# Nanobody variants against a Nitrospirota DUF3304 protein

The target is a DUF3304 domain-containing protein from Nitrospirota.

Target sequence: MGKKAAKLTTIIFLLCAVSSCSWAPSDEEAVNLVKSYYLYYYEGKEVEARVMIRGKYFKECECYPIEFQITMPGRESFKKVFYFFKNEYGAVDVSEFMPKEKGPF

Starting nanobody, numbered sequentially along the chain: QVQLQESGGGLVQAGGSLRLSCAASGISVSDNSVAWYRQTPGKQRERIAIITYGGKALYVDSVKGRFTISRDDAKNTMYLQMNSLIPEDTAVYYCNLLHMSGDILRAFWGRGTQVTVSS

All structures and outcomes here come from computed predictions, not from measurements of binding.

## 1. M100P

The starting nanobody is the first template, meaning the best design so far. Its CDR3 residue Met100 lies against the target's Tyr37, Tyr40 and Tyr41. What does M100P do?

Result: Predicted binding is about the same, so the template stays. The pose shifts, and proline touches only Tyr40. New backbone hydrogen bonds, from binder Gly102 to target Tyr41 and binder Asp103 to target Tyr37, may offset the lost packing.

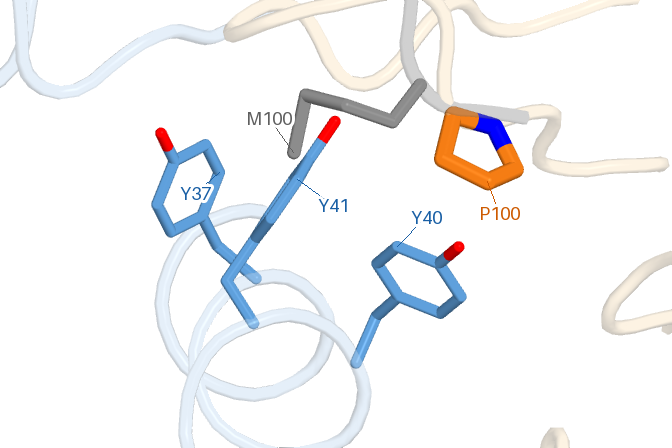
M100P beside target Tyr37, Tyr40 and Tyr41, with the old side chain gray, the new one orange and target residues blue. Dashes in these pictures mark polar contacts in a single prediction; the text follows the consensus of the predictions, so the two can differ.

## 2. H99R

His99 in CDR3 has no steady contact with the target. How does H99R compare?

Result: Computed binding hardly moves, and the change is not kept. Arginine grazes the target's Phe105, which binder Ser101 and Ile104 now also touch. These peripheral contacts seem to add little.

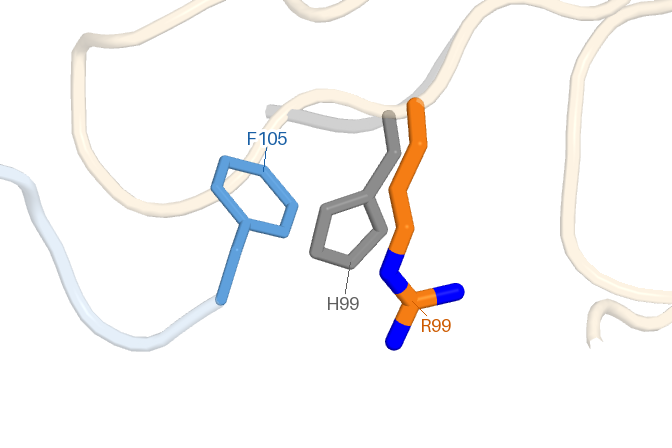
H99R and the target's Phe105.

## 3. R106D

Arg106 in CDR3 rests against target Asn87 and Asp93 and forms salt bridges with Glu88 and Asp93. What follows from R106D?

Result: The predicted loss is large, and the variant has no reliable pose. Aspartate would put a negative charge beside acidic target residues, probably turning attraction into repulsion.

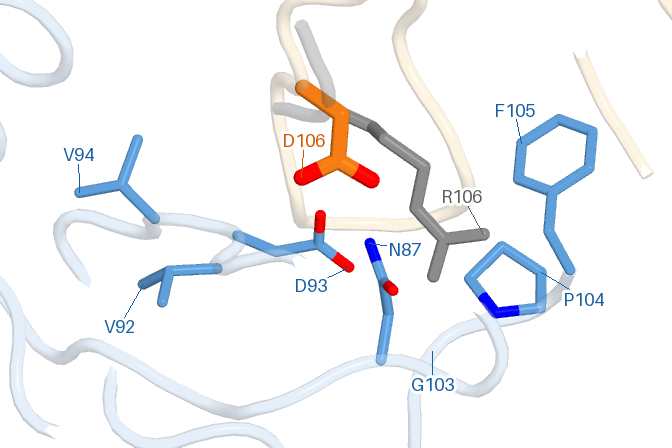
R106D laid onto the template's pose, near target residues including Asn87 and Asp93.

## 4. L105N

Leu105 in CDR3 sits among the target's Ser36, Tyr37, Tyr40 and Val94, and its backbone hydrogen-bonds to that of Val94. How does L105N fare?

Result: Computed binding goes down sharply, with no trustworthy placement of the nanobody. Asparagine is close to leucine in size, but its polar amide is probably a poor match for this largely nonpolar pocket.

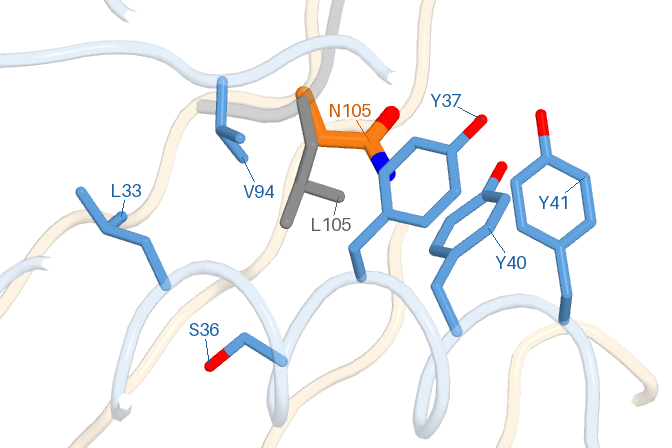
L105N superimposed on the template's pose, near target Ser36, Tyr37, Tyr40 and Val94.

## 5. M100F

The binder's flexible Met100 spans target Tyr37, Tyr40 and Tyr41. What happens with an aromatic ring there, in M100F?

Result: The variant is predicted to bind more weakly. Phenylalanine meets only Tyr40, the pose moves, and binder Gln1 and Thr52 lose touch with target Tyr89 and Glu43, respectively. A rigid ring may fit between the tyrosines less well than methionine, and it brings none of proline's compensating backbone bonds.

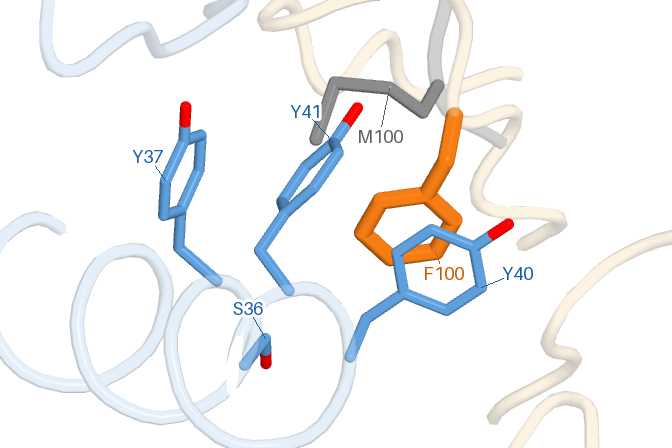
M100F with target Ser36, Tyr37, Tyr40 and Tyr41.

## 6. I104Y

Ile104 in CDR3 touches the target's Asp93. What is the effect of I104Y?

Result: Predicted binding is weaker. Tyrosine keeps the Asp93 contact and also reaches target Phe85, Ser95, Pro99 and Phe105, while binder Gln1 leaves target Tyr89. The contacts do not explain the loss, but they show that touching more of the target is no guarantee of a gain.

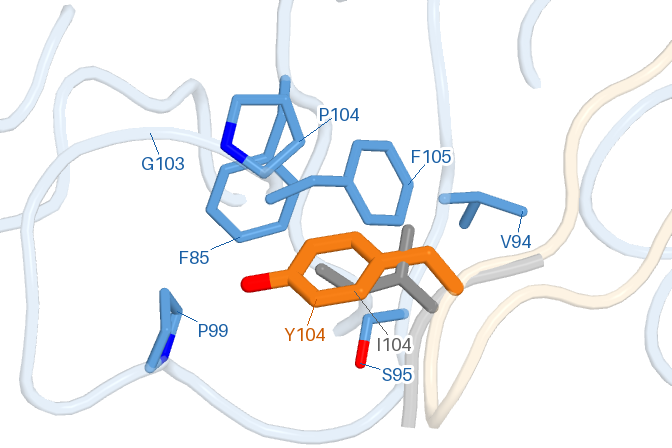
I104Y among target residues including Phe85, Ser95, Pro99 and Phe105.

## 7. L105I

The binder's Leu105 occupies the pocket formed by target Ser36, Tyr37, Tyr40 and Val94. How does its isomer compare, in L105I?

Result: Computed binding falls steeply, and the pose becomes uncertain. Isoleucine is just as nonpolar as leucine but branches closer to the backbone. The pocket therefore appears to select for shape as well as hydrophobicity.

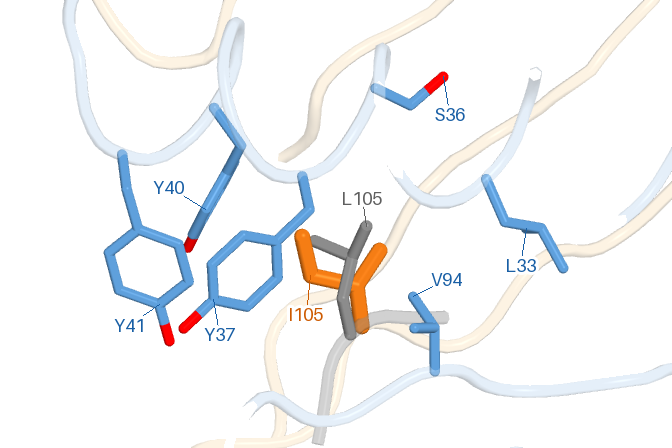
L105I with target Leu33, Ser36, Tyr37, Tyr40, Tyr41 and Val94.

## 8. L105R

What if L105R puts a long, charged side chain where the binder's leucine meets target Ser36, Tyr37, Tyr40 and Val94?

Result: The change is expected to hurt badly, and no dependable pose emerges. Arginine can stack on tyrosine rings, but here it probably has too little room and no acidic partner for its charge.

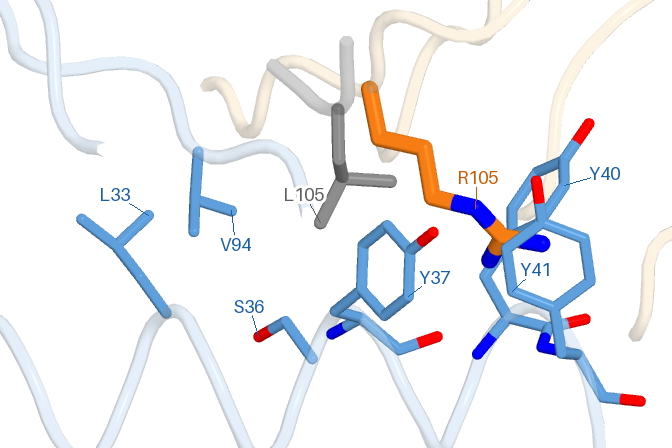
L105R overlaid on the template's pose, near target Tyr37, Tyr40 and Val94.

## 9. M100V

M100V puts a short, branched side chain in place of the binder methionine that touches target Tyr37, Tyr40 and Tyr41. Which way does the prediction go?

Result: Computed binding goes down. Valine keeps Tyr40 and Tyr41 but misses Tyr37. Binder Gly102 and Arg45 gain backbone hydrogen bonds to target Tyr41 and Glu28, respectively, while binder Thr52 leaves target Glu43. Tyr37 may be what matters: proline, valine and phenylalanine all miss it, and only the proline variant, which holds level, gains a hydrogen bond to it.

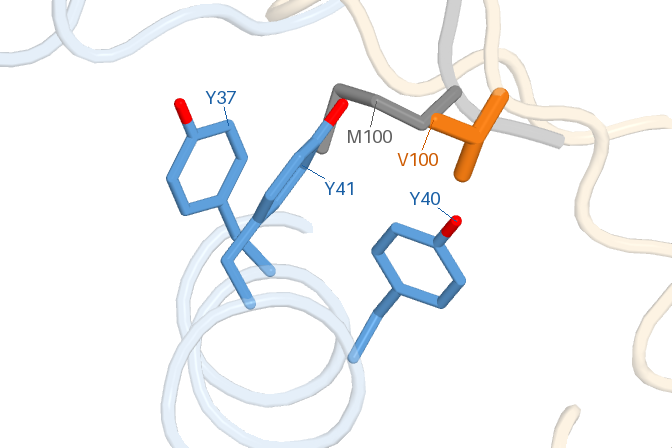
M100V beside target Tyr37, Tyr40 and Tyr41.

## 10. L98K

Leu98 in CDR3 lies against the target's Ser36. What does L98K do?

Result: Predicted binding is far weaker, and the complex cannot be modelled with confidence. Lysine brings a charge close to the target's helix, where a compact nonpolar side chain may be needed to seat the loop.

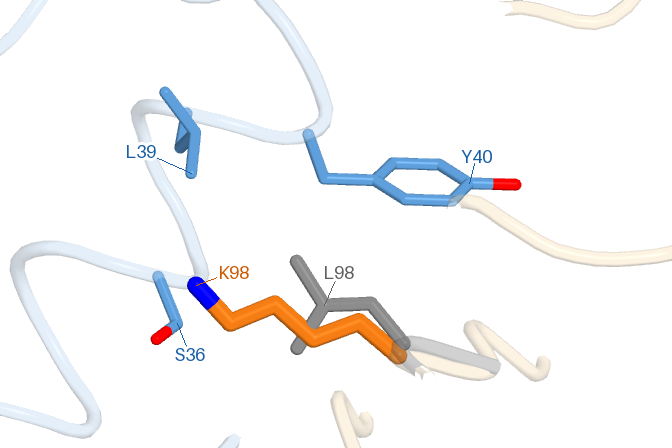
L98K placed on the template's pose, with target Ser36, Leu39 and Tyr40.

## 11. L98G

L98G removes the binder side chain that touches target Ser36. How does this variant compare with the template?

Result: It shows a large predicted loss and no settled pose. Glycine has no charge, so charge alone cannot explain both results at this position. Leucine's nonpolar bulk may support the shape of CDR3 as well as touching the target.

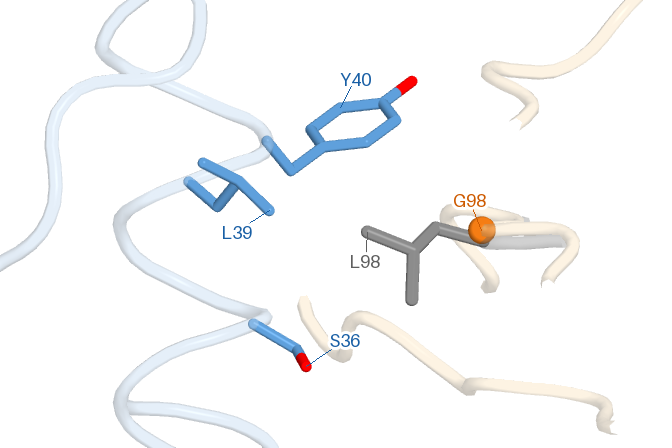
L98G laid over the template's pose, with target Ser36, Leu39 and Tyr40.

## 12. G54R

Gly54 in CDR2 makes no consistent contact with the target. What comes of G54R?

Result: The variant is predicted to bind more tightly and becomes the template. Arg54 forms a salt bridge with the target's Glu43, and binder Ser33 now touches target Tyr40. The likely benefit is a new charge pair, made without giving up an existing side chain.

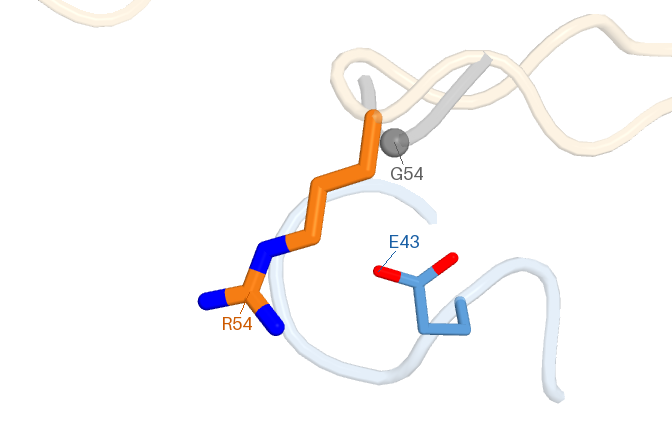
G54R and the target's Glu43.

## 13. A107S

Ala107 in CDR3 only brushes the target's Leu33. What happens when A107S adds a hydroxyl?

Result: Predicted binding is weaker than for the Arg54 template. Serine brushes Leu33 just as lightly, and binder Ile50 picks up contact with target Leu39. The contacts offer no clear cause, though a hydroxyl may be poorly suited to a nonpolar neighbor.

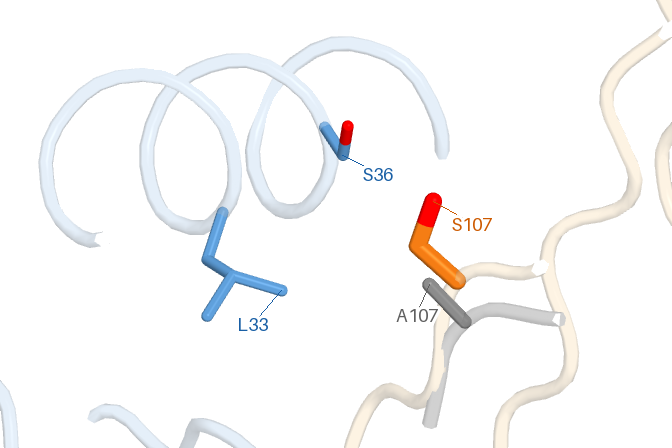
A107S near target Leu33 and Ser36.

## 14. L105G

In the current template, the binder's Leu105 still contacts target Ser36, Tyr37, Tyr40 and Val94. What is the outcome of L105G?

Result: Computed binding drops a long way, leaving no credible pose. Glycine could in principle keep the backbone hydrogen bond to Val94, but it would empty the pocket and loosen the loop. The backbone alone seems insufficient.

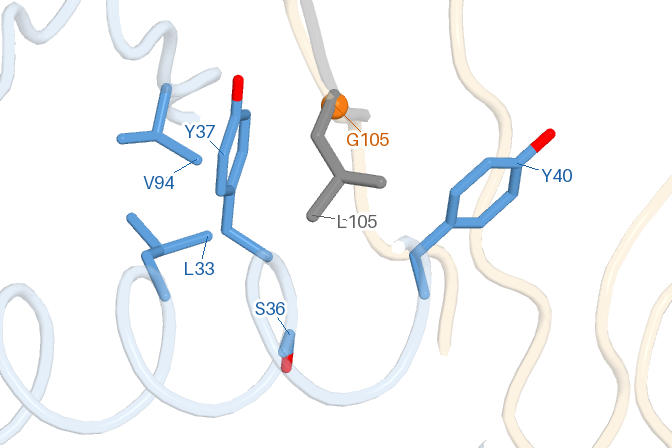
L105G mapped onto the template's pose, near target Ser36, Tyr37, Tyr40 and Val94.

## 15. S33Q

Ser33 in CDR1 touches the target's Tyr40. How does the longer polar side chain of S33Q fare?

Result: Computed binding goes up, and this variant, carrying Gln33 and Arg54, is the new template. Gln33 hydrogen-bonds to the backbone of target Ser36 and Tyr40 and rests against Leu39. Its extra reach probably lets it find partners that serine cannot.

The pose also shifts, so other contacts may contribute. Binder Val2 gains packing and a backbone hydrogen bond with target Tyr89, and binder Arg47 trades its contact with target Leu39 for a hydrogen bond to Ser36. Binder Thr52 and Leu98 lose touch with target Glu43 and Ser36, respectively.

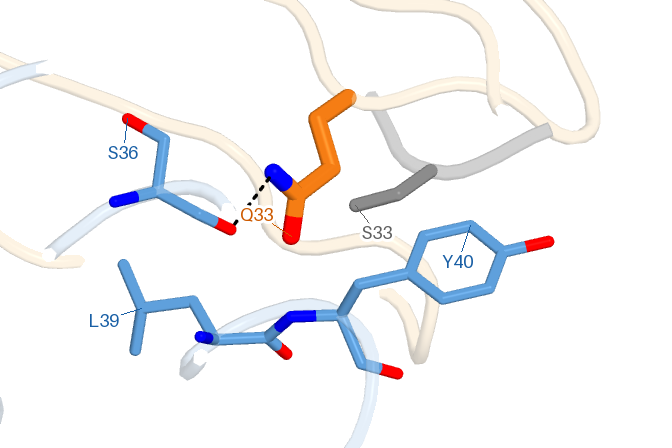
S33Q with target Ser36, Leu39 and Tyr40.

## 16. F108Y

Phe108 in CDR3 lies against the target's Tyr89. What does F108Y do?

Result: Predicted binding is essentially unchanged, and the template stays. Tyrosine preserves the Tyr89 contact, suggesting that the ring matters more than the hydroxyl. The backbones of binder Leu98 and Met100 gain hydrogen bonds to target Tyr40, while binder Gln1 leaves Tyr89, with no net benefit.

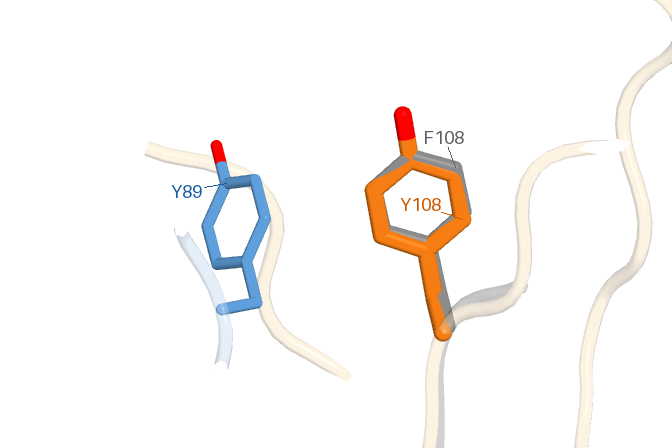
F108Y and the target's Tyr89.

## 17. L105F

The binder's Leu105 now contacts target Ser36, Tyr37 and Val94, still bonding to the Val94 backbone. How does a larger nonpolar side chain compare, in L105F?

Result: A large predicted loss follows, with no reliable model of the complex. The ring is probably too broad for the pocket. Together with asparagine, isoleucine, arginine and glycine, it points to a close fit around leucine.

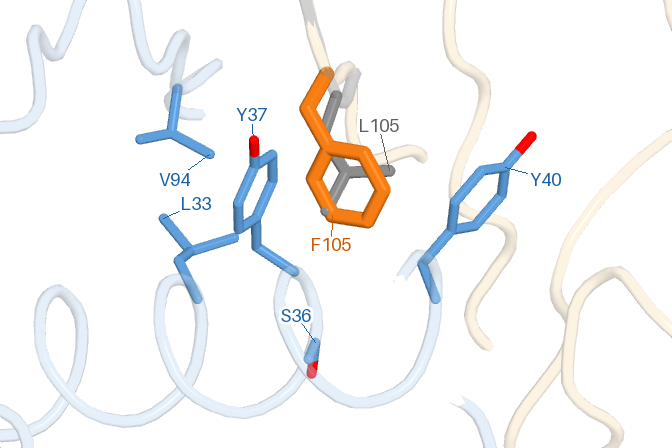
L105F with target Leu33, Ser36, Tyr37, Tyr40 and Val94.

## 18. T52L

Thr52 in CDR2 now rests against the target's Leu39. What is the effect of T52L?

Result: The variant is predicted to bind much more weakly and is not kept. Leu52 touches target Glu43 and Gly44 instead of Leu39. Binder Gln33 loses its hydrogen bond to target Ser36, binder Val2 loses its bond to target Tyr89, and binder Leu58 leaves target Leu39. The larger side chain may disturb how the nanobody sits against the helix.

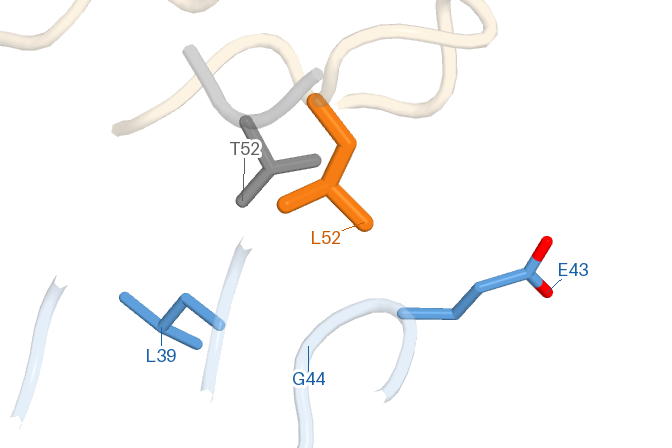
T52L near target Leu39, Glu43 and Gly44.

## What the target wants from a binder

The best design overall carries G54R and S33Q. Its predicted binding is far stronger than that of the starting nanobody, and its interface is modelled with confidence.

Final sequence: QVQLQESGGGLVQAGGSLRLSCAASGISVSDNQVAWYRQTPGKQRERIAIITYRGKALYVDSVKGRFTISRDDAKNTMYLQMNSLIPEDTAVYYCNLLHMSGDILRAFWGRGTQVTVSS

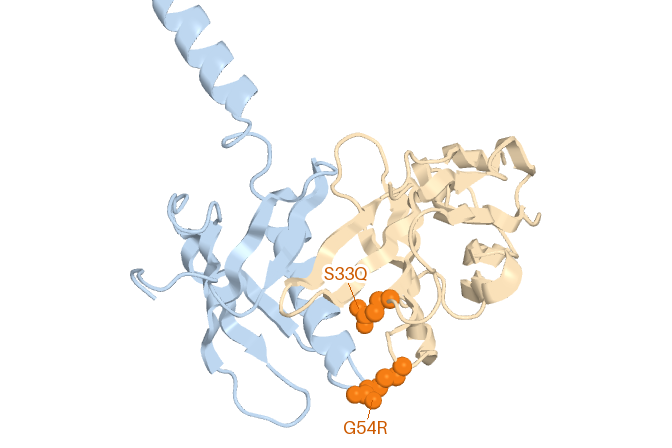
The final complex, with the target pale blue, the binder pale orange and side chains that differ from the start as orange spheres.

The predictions favor a CDR3 that bridges the target's tyrosine-rich helix and the strand around Asp93 and Val94. Binder position 105 needs leucine, since every replacement tried brings a large predicted loss. Arg106 supplies positive charge for target Glu88 and Asp93, and Leu98 is favored, perhaps as support for the loop. Methionine suits binder position 100 among the target's tyrosines, with proline about equal. At binder position 108, either phenylalanine or tyrosine serves against target Tyr89.

Outside CDR3, the predictions favor long polar side chains with specific partners: binder Gln33 for the target's helix backbone, and binder Arg54 for target Glu43.

They weigh against negative charge at binder position 106, lysine or glycine at 98, phenylalanine or valine at 100, and serine at 107. Extra bulk at 52 or 104 is also expected to hurt, even when it reaches new target residues.